A methionine at the start of a strand, just past a loop with two consecutive prolines, is the most distinctive residue of this site on a copper-binding protein from Pseudomonadota. The binder is a nanobody, numbered sequentially along its chain rather than by an antibody scheme. All structures and effects on binding here are computed, not measured, and may be mistaken.

Target: MHTVAKLALAAAILGTAPFSSHAASDETTPSASAQSDGQMSEGEIRKVDKEARKITIRHGELKNLEMPPMTMVFQVKEPEMVDKVKQGDKVSFLAEKIGGKFTVTQIQVKQ

Starting nanobody: EVQLVESGGGVVQPGGSLRLSCVASRIPLRLLNMAWYRQTPGNQRDWLATISTEGDTNYADSVKGRFTVSRDNAKNTVYLQMNSLRPEDTALYYCRDLSRDYWGQGTLVTVSS

Predicted structure:
């Protein structure tokens, strides 16, 4: 290579091949089904505290936060989110760590 | 900064039981969401169990029914009771503060016939 018939190449290949490469690699996992809407997670609303603008969710793994399944209290990014849900609702949601606090940034009730 | 120290690991025969302890300091345990993980050589850390500040628990399918997580806030300690131990449970066991992403240093459990 590079020389095989090959060459110099060189090409450039700085790192090392395809094993690859990093290589070749690497791309094969795009089939992970993470949607562009951010890896939404599933959960059930266990409590809504409208005054504190917090919701308690029993959730599965939060891959974007490396968090295992658990029941946890979240802040909400938009105050109106606490009005969209009630205890017992099954939800699809996205959480992020904002200012050191776990915060729901998107949420929708599943039917 | 929280500090976490695991203990209670040791050598046990298959079918046996052990109870691991994770002592938290510098932050009251009642404020911490906690988890247990384990790691075998050459592998990633595997999640086993969580316990929230409110006492809600969740378990990985591989240990459900055999392992129980609990907390004693007065002693600042989280426990992992492990029953019906198998050779594949041999690993280094860690506790983790999920809120601040701190880990203990681990306690070794060896299950051998």

That methionine is the target's Met70, and the nanobody meets it with Asn33 in CDR1, Thr50 in CDR2 and Leu98 in CDR3. Framework Trp47 lies against the target's Pro68 and Pro69, while Thr50 and Arg96 hydrogen-bond to the backbone of target Pro69 and Glu66, respectively. This design is the first baseline.

The first variant, R96G, sharply decreases predicted affinity. Glycine has no side chain to replace the bond from CDR3 Arg96 to the target's Glu66 backbone, and the nanobody no longer docks convincingly. The arginine probably anchors this end of the loop.

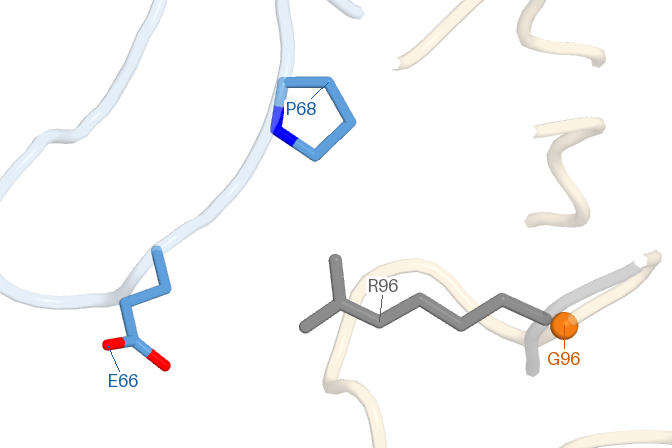
R96G overlaid on the baseline pose near Glu66 and Pro68, with the old side chain gray, the new one orange and target residues blue. The close-ups each come from a single predicted structure, whose polar contacts are dashed; the text counts only contacts that most of the models share.

S52T/N58A, both in CDR2, ranks below the baseline. Ser52 only grazes the target's Met70 and Thr71, whereas Asn58 rests on its Pro69. Alanine plausibly gives up that packing, but without a reliable pose the two mutations cannot be separated.

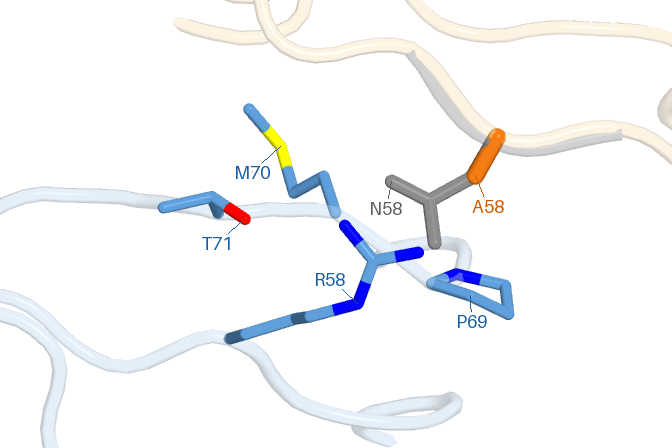
N58A overlaid on the baseline pose, near target Arg58, Pro69, Met70 and Thr71.

With N58A/S99G, the modelled interaction gets weaker. Ala58 makes no consistent contact, and CDR3 Gly99, like the serine, only brushes the target's Phe102. The nanobody shifts, gaining bonds to target Leu65 and Glu66 but losing Trp47's contact with Pro69 and Thr50's hold on Pro69 and Met70. Apparently the gains do not compensate.

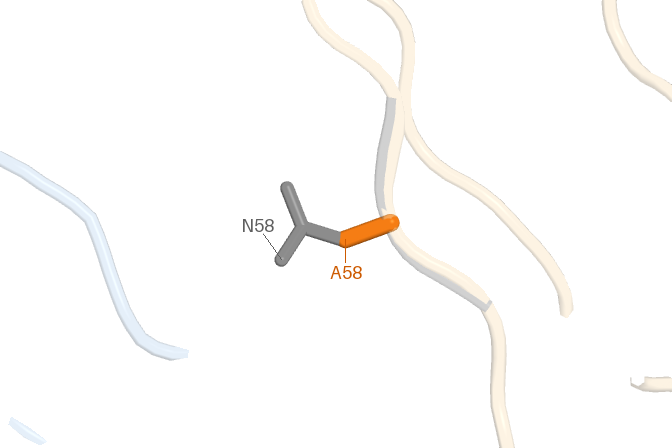
N58A with the old binder overlaid on the new pose, and no target residue close enough to draw.

N33L/S52D scores below the baseline. Leu33 keeps the contact with target Met70 and reaches Met72, Asp52 settles against Thr71, and the binder's Asp56 gains a salt bridge to the target's Arg58. These added contacts do not explain the decline.

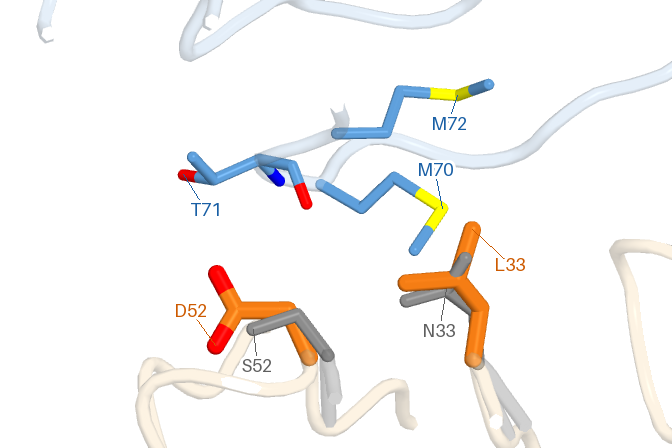
N33L and S52D beside target Met70, Thr71 and Met72.

Predicted affinity falls steeply with D56S/L98R. In the baseline, CDR2 Asp56 lies on the target's Thr71 and Leu98 on its Pro68 and Met70; the variant has no dependable pose. A charge against that nonpolar patch is a likely problem, though the serine may contribute.

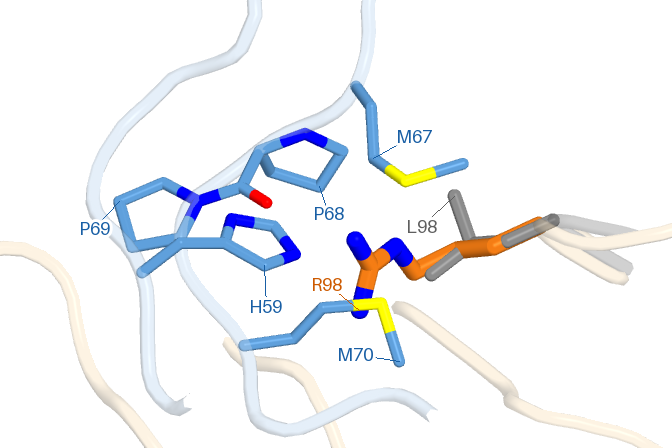
L98R overlaid on the baseline pose, among target His59, Met67, Pro68, Pro69 and Met70.

S52W/S99Y ranks far lower. Two serines that hardly reach the target become large aromatics, and no convincing complex forms. One or both rings may be too bulky for the space.

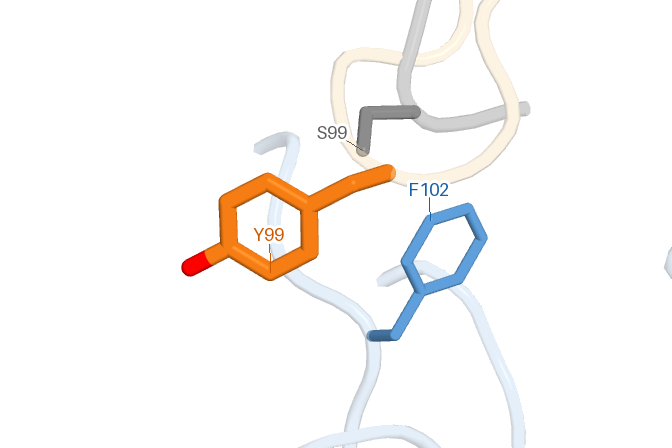
S99Y beside target Phe102.

For N33D/S99K, the modelled interaction is much weaker, with no trustworthy pose. Aspartate puts a charge where Asn33 meets the target's Met70, and lysine puts another near its Lys97 and Phe102. Either could be a poor match.

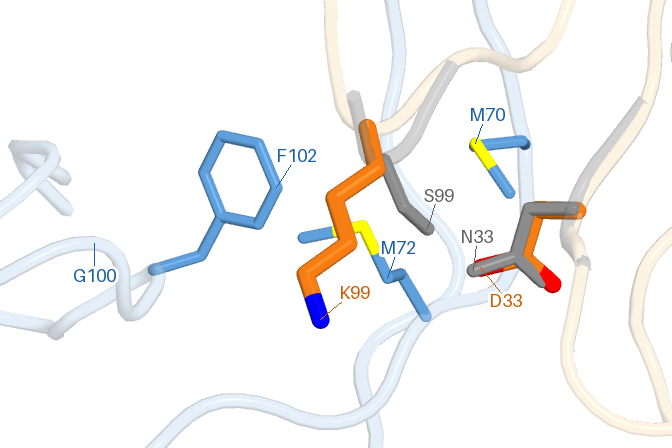
N33D and S99K overlaid on the baseline pose, near target Met70, Met72 and Phe102.

S52K/D56E scores far below the baseline. Both original side chains are short and sit by the target's Thr71, and their longer replacements leave the docking uncertain. Crowding against the strand is one possible cause.

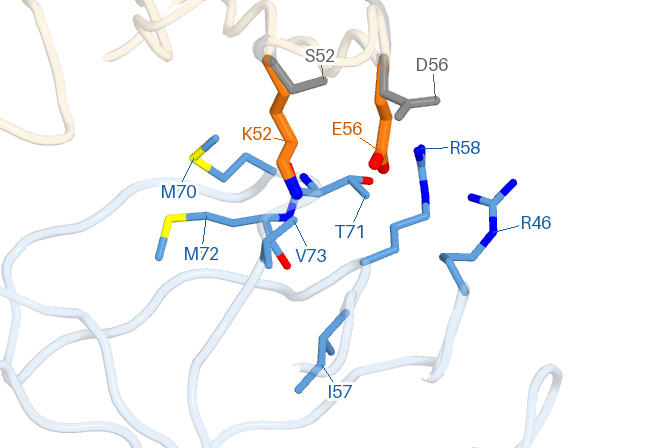
S52K and D56E overlaid on the baseline pose, near target Arg58, Met70, Thr71 and Met72.

S52D/S99K decreases predicted affinity. Asp52 skims the target's Met70 and Thr71 as serine did, and Lys99 only grazes its Lys97. The binder's Asp101 also comes close to target Glu66, so the variant may add repulsion without gaining any grip.

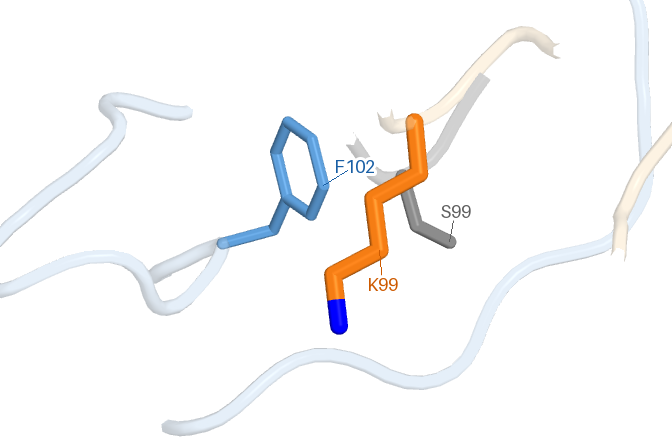
S99K near target Phe102.

D56N/L98A ranks much lower and yields no reliable pose. Asparagine removes the charge beside the target's Thr71, while alanine removes most of the side chain covering Pro68 and Met70. Lost nonpolar packing is a reasonable suspect, although it is not tested alone.

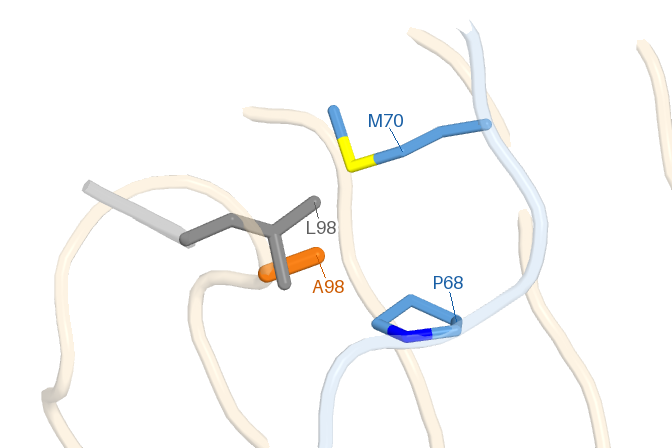
L98A beside target Pro68 and Met70.

L98I greatly increases predicted affinity. Isoleucine keeps leucine's contacts with the target's Pro68 and Met70 and adds Met67. The backbone of binder Thr57 also bonds to target Arg58, although Asp101 approaches the like-charged Glu66. The side chain is no larger, so branching nearer the backbone probably fits this patch more closely. This variant becomes the baseline.

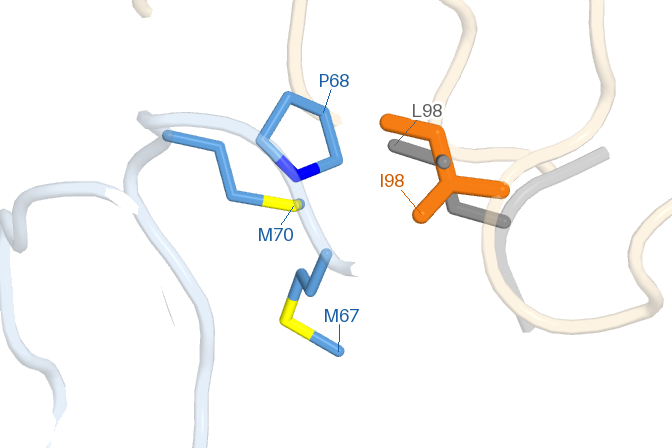
L98I against target Met67, Pro68 and Met70.

With S52L, the modelled interaction gets far weaker. Ser52 lightly touches the target's Thr71; leucine instead grazes Met70, and the nanobody docks differently. A sizeable nonpolar side chain seems ill suited to this spot beside the strand.

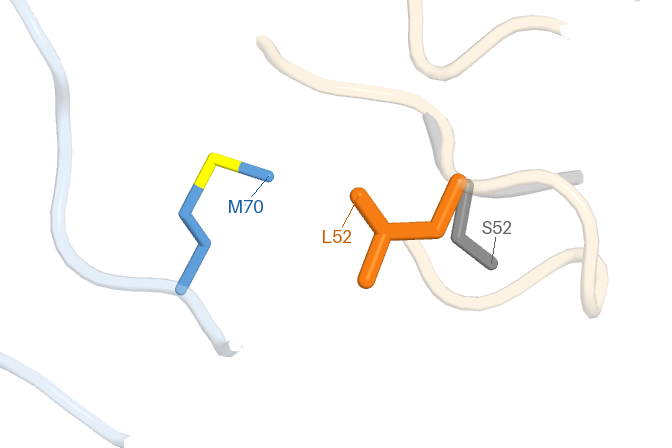
S52L near target Met70, with the old binder overlaid on the new pose.

R96K/S99G scores below the baseline. Lys96 keeps the charge but loses the hydrogen bond to the target's Glu66 backbone, suggesting that arginine's reach and geometry matter. Gly99 bonds to target Lys97 through its backbone but gives up the packing on Phe102 that serine has in this baseline, which may also cost something.

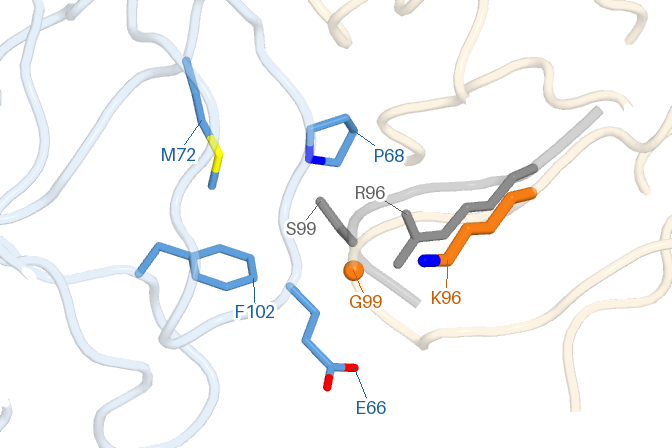
R96K and S99G near target Glu66, Pro68, Met72 and Phe102.

N58D/D101Y ranks higher. The binder's Asn58 lay on target Pro69 and Met70; Asp58 keeps Met70, hydrogen-bonds to Thr71 and forms a salt bridge with the target's Arg58, which loses its bond to binder Thr57. In CDR3, Tyr101 replaces the charge near target Glu66 with a ring that lies on Leu65 and Glu66, and it bonds to the Leu65 backbone. Either mutation could drive the gain, and both join L98I in the baseline.

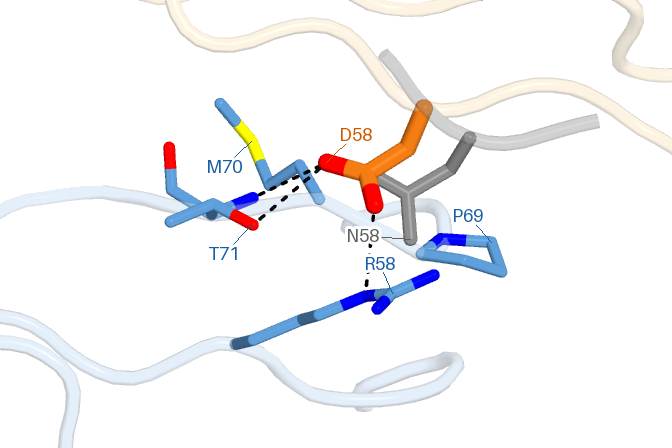
N58D among target Arg58, Pro69, Met70 and Thr71.

Predicted affinity increases with S52N/S99I. Asn52 turns a glancing contact into a hydrogen bond to the target's Thr71 backbone. Ile99 offers Phe102 a nonpolar partner, though the backbone bond from Ser99 to target Lys97 disappears. Binder Asp56 leaves Thr71, and Asp58 loses Met70 and its bond to the Thr71 backbone. The trade appears worthwhile, and the pair is carried forward together.

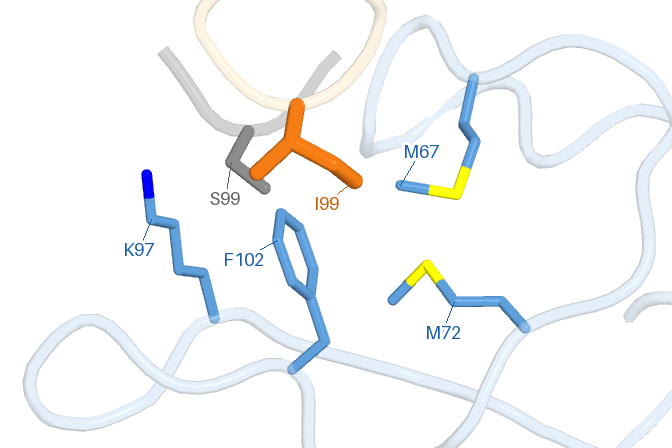
S99I near target Met67, Met72, Lys97 and Phe102.

N52V/I99E weakens the modelled interaction. Val52 rests on the target's Met70, but its side chain cannot bond to the Thr71 backbone. Glu99 touches Met72 and Phe102, bringing a charge into nonpolar surroundings. Either change could outweigh the contact that Ile98 regains with target Met67, and the baseline stands.

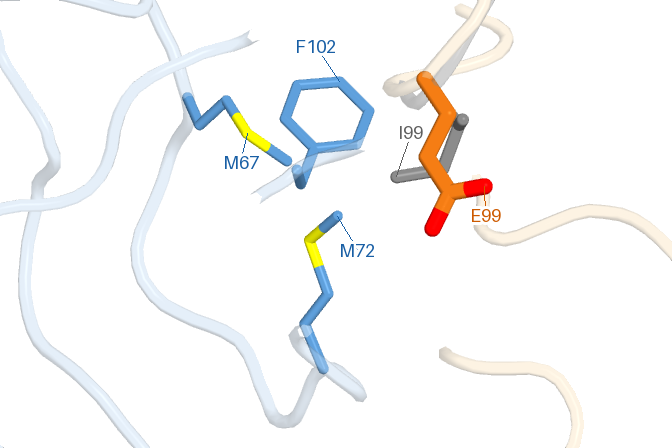
I99E near target Met67, Met72 and Phe102, with the old binder overlaid on the new pose.

The best design overall is S52N/N58D/L98I/S99I/D101Y, which ranks far above the starting nanobody and has a confidently predicted interface.

Final nanobody: EVQLVESGGGVVQPGGSLRLSCVASRIPLRLLNMAWYRQTPGNQRDWLATINTEGDTDYADSVKGRFTVSRDNAKNTVYLQMNSLRPEDTALYYCRDIIRYYWGQGTLVTVSS

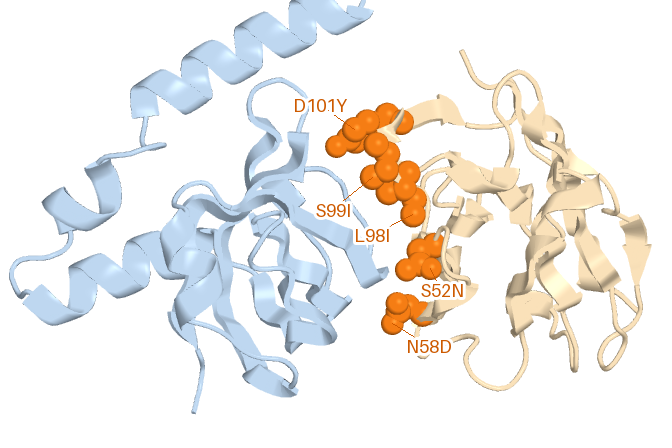
The final complex, with the target pale blue, the binder pale orange and the mutated side chains as orange spheres.

The predictions favor a binder that covers the target's prolines and Met70 with close nonpolar packing and hydrogen-bonds to the backbone around them. Binder Ile98, on Pro68 and Met70, is the one improvement demonstrated alone, and it works alongside the retained Trp47, Asn33 and Thr50. Arg96 supplies the bond to the Glu66 backbone that neither glycine nor lysine preserves.

Around that core, with the caution that these mutations arrive in pairs, the models prefer a compact amide at binder position 52 for the Thr71 backbone, an aspartate at 58 facing the target's Arg58, a branched nonpolar residue at 99 against Phe102, and tyrosine at 101 over Leu65 and Glu66. They disfavor leucine at 52 and, on the evidence of paired mutations, long or aromatic side chains there, a tiny residue at 98, and charges at 33, 98 or 99. Extra contacts alone are a poor guide, since several lower-ranking variants gain them too.